Client: Which surface of the target, the flagellar protein FlgN from Bacillaceae, does this minibinder cover?

Target sequence: MSSQTLIEAMETLLDLHQQLLAMTIEKTEVLQKNDIETLSKMIREEQKVLTAIQVAEQKREKASLLITNQKEATVSDILKELEDAQQERLSELQIALIQVLGELQEANALNQQLLQYSLQFVNMNLDLLTPEQELPNYTKEQGTINPYSEQKRSMFDSQA

Starting binder: SKDEEREEEESAQFAKLMILIALASGKKLTKKEIEKIVETGIEFGEVDVRSTRLRENYRIAFLK

Folding the sequences together gives this model.
């Protein structure tokens, strides 16, 4: 019962991490195309997958506690309590999860690097790509012309 | 917290990048488009921090 529940939770965790990896790889292409609409949709789907992972992790933690009587049991601790067939299956899932987590780390690092390079490129070329940026010099008020230099500040400046 | 500061910084960096790219291409942004970019940036920062913490805790704590 608890061991089957654990294996099922681990299988769910592997599947969800594989979905997350596929989304992370796709995100690289979407970032390169500057497709905000698609990226926004992907981020929301990624949040749902992360929530599903948390739910599956809670199930895995509960099953682990029932098997080992330890709140923070590792795979090694759980293996000691399982029969041979379940040991083999859990070891397979452990290996697969470690690999997917490594691939996720690499894909996320590439996406972060891409974001940093894109920002650096835009900053270096801003003056060359955009002529002098001025708001129209007008006002609806009589006798007042007020160039809004403060409107040059982006609403997206860091608040830190 | 440091996580909240990182989240806000990444959100702002993302939104700034997307708006600057749009402006550099000569695209005019409507109010709705700007709001969408800011919202997407906030979600981007939240997802990045959440994903990083989940993977670090999971790998370190369980898969030994």
């Amino acid at each position: 019962m608890s061991s089957q529940t654990l294996i099922e939770a681990m299988e769910t965790l592997l599947d969800l991490h594989q979905q997350l990896l596929a989304m992370t790889i796709e995100k690289t292409e979407v970032l390169q195309k500057n497709d905000i609409e698609t990226l926004s949709k992907m981020i929301r789907e990624e949040q749902k997958v992360l929530t599903a992972i948390q739910v599956a992790e809670q199930k895995r933690e509960k099953a682990s506690l029932l098997i080992t009587n330890q709140k923070e049991a590792t795979v090694s601790d759980i293996l000691k309590e399982l029969e041979d067939a379940q040991q083999e299956r859990l070891s397979e899932l452990q290996i697969a999860l470690i690999q997917v987590l490594g691939e996720l780390q690499e894909a996320n690092a590439l996406n972060q690097q891409l974001l940093q390079y894109s920002l650096q490129f835009v900053n270096m070329n801003l003056d060359l790509l955009t002529p002098e940026q001025e708001l129209p010099n007008y006002t609806k008020e009589q006798g007042t012309i007020n160039p809004y230099s403060e409107q040059k500040r982006s609403m997206f400046d860091s608040q830190a | 917290s440091k996580d909240e500061e990182r989240e806000e910084e990444e959100s702002a960096q993302f939104a700034k990048l997307m708006i600057l790219i749009a402006l550099a291409s000569g695209k005019k942004l409507t109010k709705k488009e700007i709001e969408k970019i800011v919202e997407t940036g906030i979600e981007f920062g939240e997802v990045d921090v959440r994903s990083t913490r989940l993977r670090e805790n999971y790998r370190i704590a369980f898969l030994k």

Consultant: Its two helices lie along a largely helical surface, and its tail reaches a target loop. Every structure and binding change here comes from calculation, with no lab measurement. Each candidate is compared with the template, meaning the best design so far.

Client: What does A12Y+K36E+V47F do?

Consultant: It is predicted to impair binding. In the template, binder A12 has no steady contact, K36 hydrogen-bonds to target S40, and V47 rests against target I43, E46 and Q47. The candidate cannot be placed reliably. Phenylalanine may crowd the valine's site, but no substitution can be blamed alone.

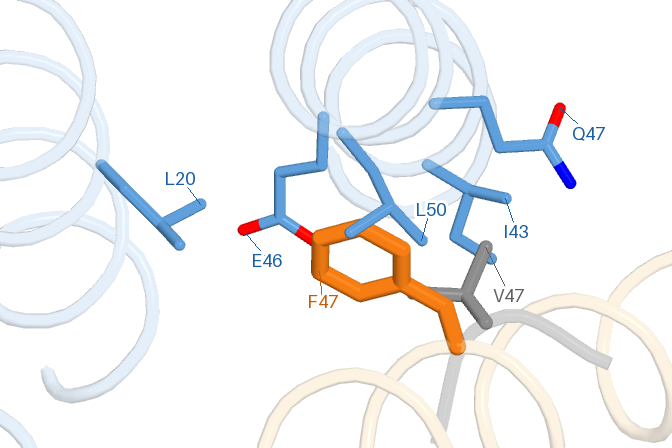
V47F near target I43, E46, Q47 and L50, with the old side chain gray, the new one orange and target residues blue. These views use one predicted model apiece and draw its polar contacts as dashes; only those that persist from model to model count as bonds in the text.

Client: And V47R by itself?

Consultant: It is disfavored by the calculation, again with no dependable bound structure. A long, charged side chain probably fits poorly where the compact valine meets target I43.

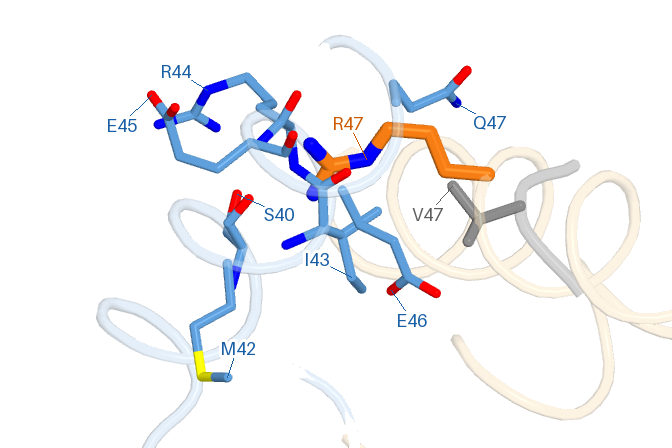
V47R laid onto the template's pose, near target I43, E46 and Q47.

Client: What about A24L, in the first helix?

Consultant: It is predicted to be tolerated, without benefit, so the template stays. Both side chains touch target L129, suggesting that extra bulk adds little there.

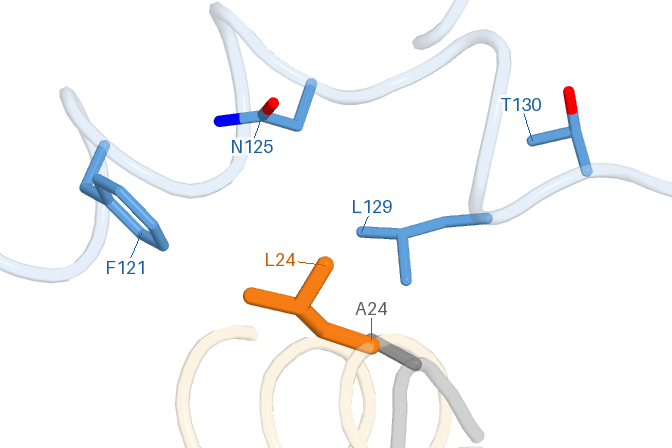
A24L near target F121, N125 and L129.

Client: How does E10L+I21A+K64Q fare?

Consultant: It is predicted to bind far more tightly and becomes the template. Binder E10 has no steady partner, whereas L10 grazes target Q112 and L115. A21 keeps target N34 but releases V122. In the tail, Q64 gives up packing against target T74 and retains the backbone hydrogen bonds to V75 and S76. Binder R6 also gains a hydrogen bond to target Q112, and Q13 reaches target L115. The first helix may settle better, though the substitutions' contributions cannot be separated.

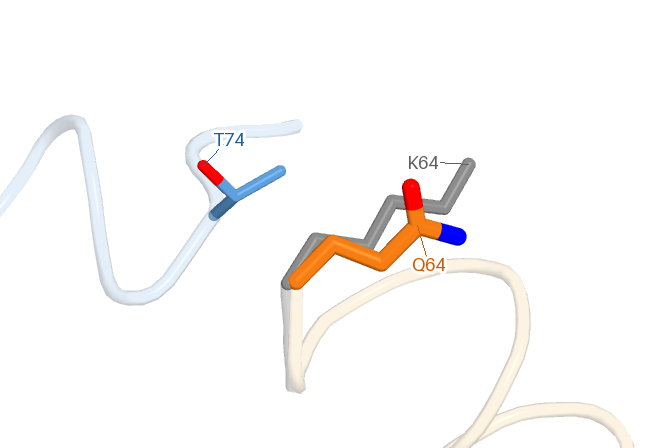
K64Q beside target T74.

Client: What happens with Q13I+L17I+S51H?

Consultant: It underperforms in silico. Binder I13 keeps target L115 and L119, but I17 loses target V122. In the second helix, H51 trades target L50 for L20, T24 and N108. Branched isoleucines may suit the first helix less well, or histidine may fit awkwardly; the cause is unresolved.

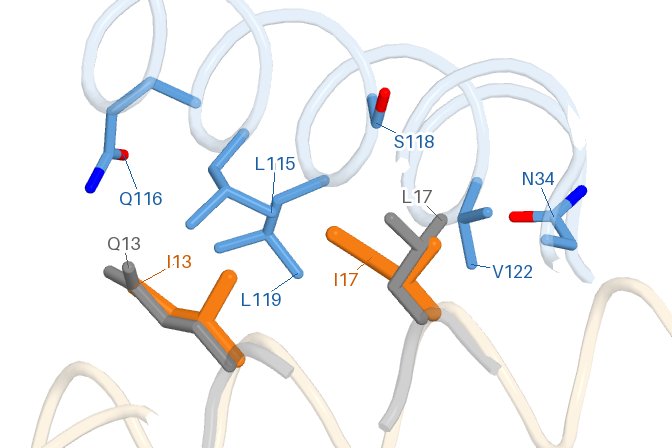
L17I and Q13I near target L115, S118, L119 and V122.

Client: And E43S?

Consultant: Predicted binding is about the same, and it is not kept. Binder E43 forms a salt bridge with target R44, while serine only skims target I43 and Q47. That charge pair appears dispensable.

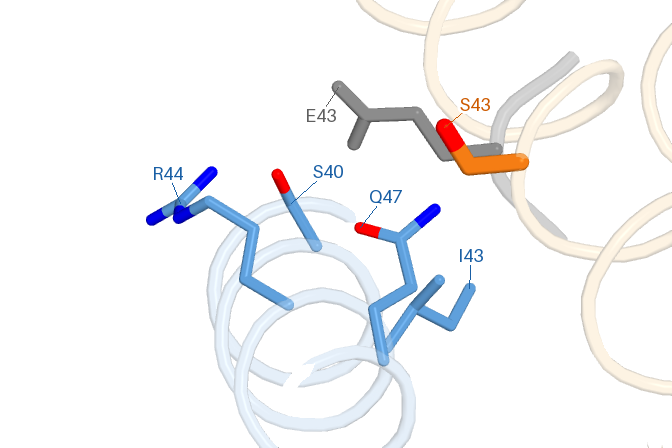
E43S near target I43, R44 and Q47.

Client: What does L54F do?

Consultant: The calculation is indifferent, so leucine stays. Packing shifts from target L50 and Q54 to H17, I53 and E57, apparently an even exchange for this part of the second helix.

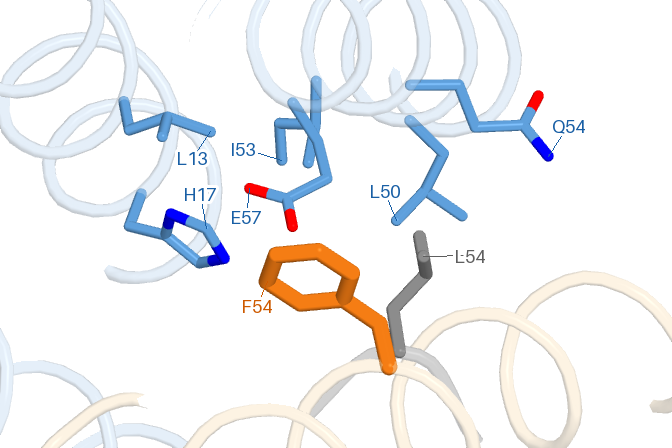
L54F near target H17, L50, I53 and E57.

Client: And Y58N, a turn further along?

Consultant: It is predicted to be tolerated, though it is not carried forward. Tyrosine lies against target H17, I53, E57 and L101. Asparagine keeps L101 and hydrogen-bonds to E57, which may offset losing the ring.

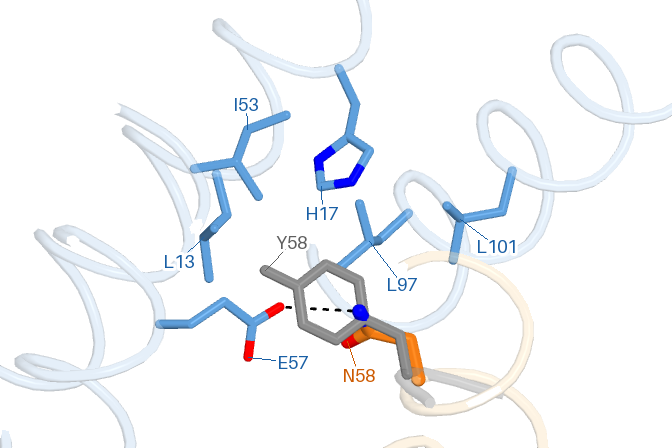
Y58N near target H17, E57 and L101.

Client: What about Q13N+I37Y+V47R?

Consultant: This is predicted to be very damaging. Binder N13 still meets target L115 and L119, and Y37 still meets target I36. R47 hydrogen-bonds to the backbone of target I43 and swaps E46 for L50. Elsewhere, binder F14 loses target I36, and K36 loses its bond to target S40. Arginine is a plausible contributor, since V47R alone is disfavored on the earlier template.

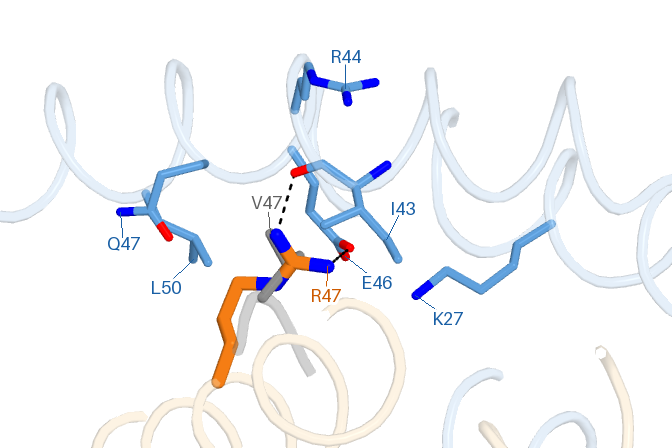
V47R near target I43, Q47 and L50.

Client: How about L10V+L17F+R50N?

Consultant: It is predicted to bind more weakly. Binder positions 10 and 17 keep their partners. R50, however, hydrogen-bonds to target Q47, T51 and Q54 and leans on L50, whereas the shorter asparagine merely brushes L50. Binder F44 also loses target L115. Lost reach at position 50 is a possible cause, but it is not isolated.

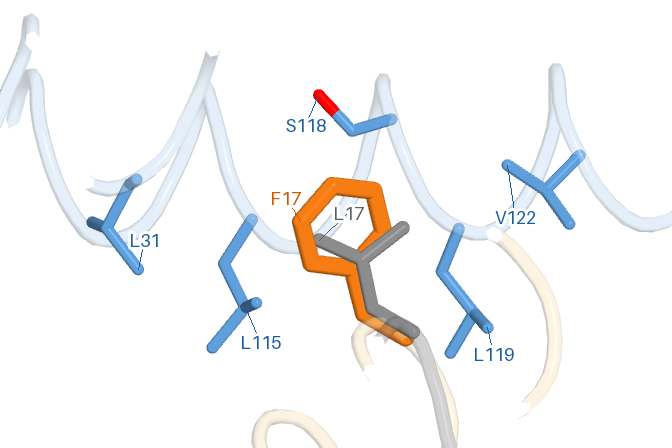
L17F near target L115, S118, L119 and V122.

Client: What comes of F14R+E43Q+F62V?

Consultant: It is strongly disfavored by the calculation. Binder F14 sits against target L31, I36 and L39; arginine leaves that nonpolar patch and just grazes Q112. Q43 lacks the salt bridge to target R44. Binder F62 nestles among target M10, R60, T74, V75 and I78, while valine moves to Q94 and L97, losing the backbone bond to V75. Since E43S is tolerated, the lost aromatic rings are the likelier explanation.

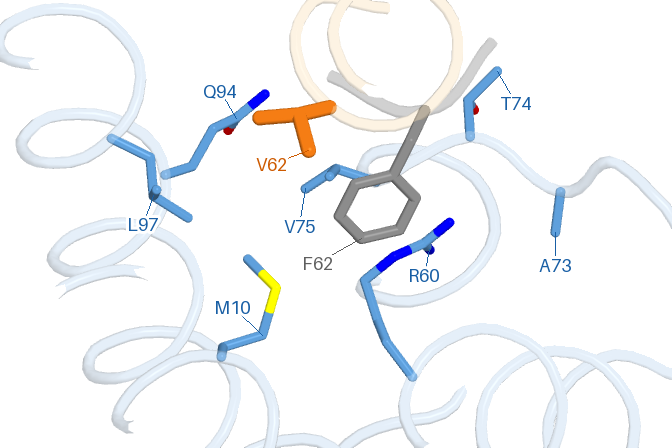
F62V near target M10, V75, Q94 and L97.

Client: And E46Y+L54H+F62Q?

Consultant: It underperforms badly in silico, and no trustworthy pose emerges. In the template, binder E46 lightly touches target Q47, L54 meets target L50 and Q54, and F62 occupies the site around target M10 and V75. Polar replacements at 54 and 62 may cost packing, but there are no new contacts to confirm it.

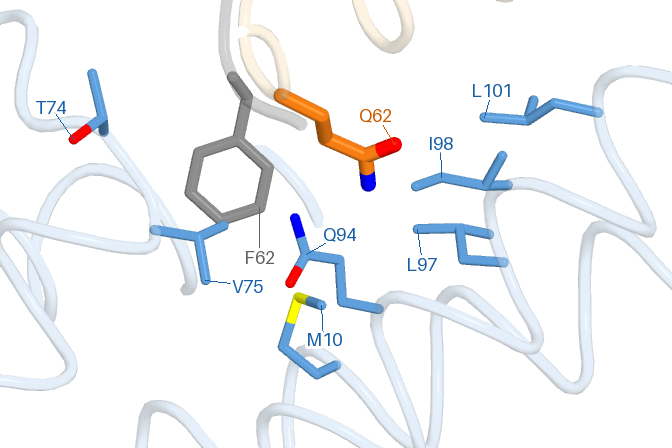
F62Q near target M10, T74 and V75.

Client: What about K36I+R50Y+R55L?

Consultant: It is predicted to impair binding greatly. Binder I36 cannot make lysine's hydrogen bond to target S40. Y50 lies against target L50 and I53 without arginine's hydrogen bonds, and L55 keeps target L101 while exchanging L104 for Q105. Binder V47 also slips off target I43 and Q47. Together these changes may shift the second helix.

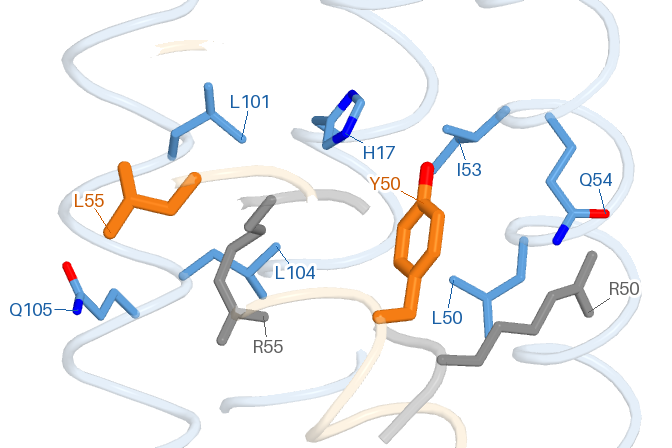
R50Y and R55L near target L50, I53, L101 and Q105.

Client: And E46D?

Consultant: It is predicted to bind far more weakly. Either acid only brushes target Q47, so the direct contact does not explain the drop. Binder R50 loses hydrogen bonds to target Q47 and T51, and L54 loses target Q54. Aspartate suits helices less well than glutamate and may disturb this stretch.

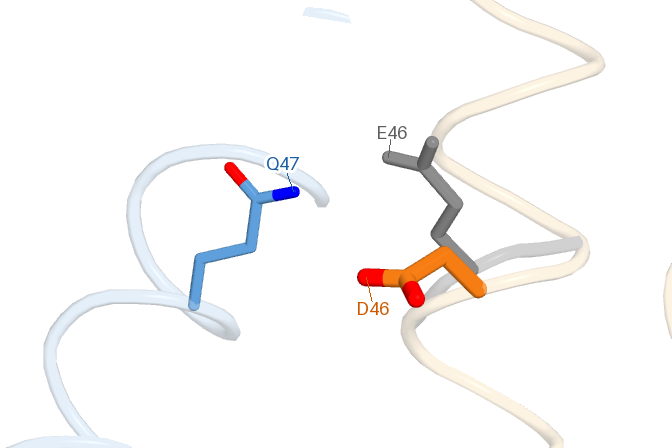
E46D beside target Q47.

Client: What does S51I do?

Consultant: It is predicted to be advantageous, and this candidate becomes the template. Serine touches only target L50; isoleucine also reaches L20 and N108, probably filling a partly nonpolar hollow. Binder D48 gains contacts with target N108 and Q112. R50 loses bonds to target Q47 and T51 here too, so that loss alone is unlikely to explain E46D.

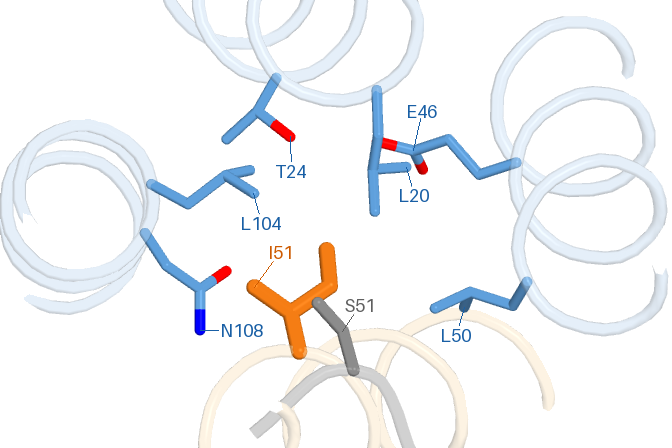
S51I near target L20, L50 and N108.

Client: And D48S?

Consultant: It is neutral in silico, so aspartate stays. Serine keeps the backbone hydrogen bond to target N108 but drops the side-chain bonds to N108 and Q112, which therefore seem to add little.

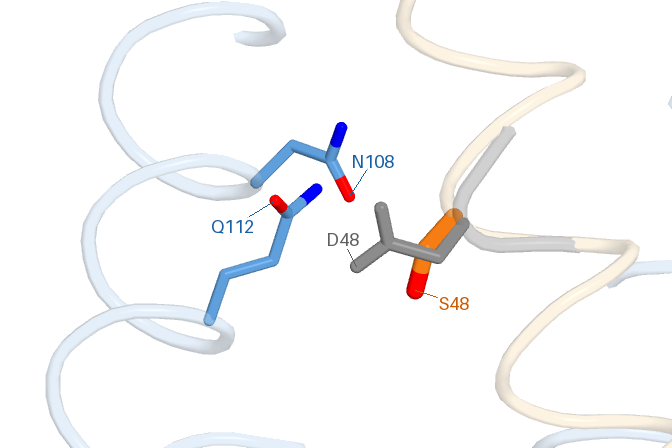
D48S near target N108 and Q112.

Client: Which design is best overall, and what does this target want?

Consultant: The design carrying E10L+I21A+S51I+K64Q leads, and it is predicted to bind far more tightly than the start.

Its sequence: SKDEEREEELSAQFAKLMILAALASGKKLTKKEIEKIVETGIEFGEVDVRITRLRENYRIAFLQ

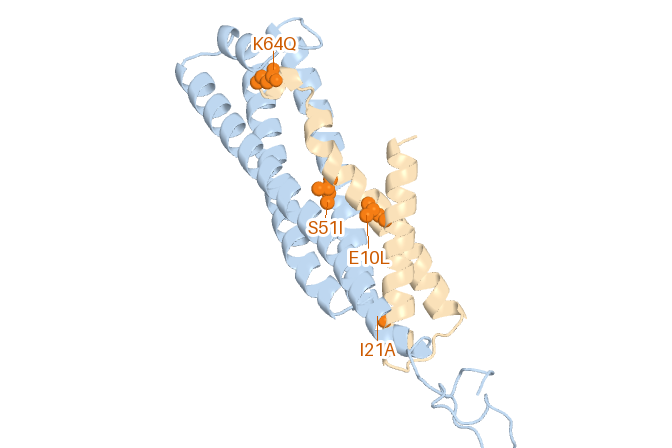
The final complex, with the target pale blue, the binder pale orange and the E10L+I21A+S51I+K64Q side chains as orange spheres.

Consultant: The predictions favor nonpolar packing along the binder's length. Single substitutions support isoleucine over serine at 51, valine over arginine at 47, and glutamate over aspartate at 46. L10, A21 and Q64 are favored as a group. Less directly, combined substitutions support aromatic F14 against target L31, I36 and L39, aromatic F62 against target M10, V75 and I78, leucine at 17 and long, polar arginine at 50. Binder positions 24, 43, 48, 54 and 58 each accept the single substitution tried. The calculations argue against arginine at 47, shortening the acid at 46, giving up those phenylalanines, or replacing the basic residues at 36, 50 and 55 together.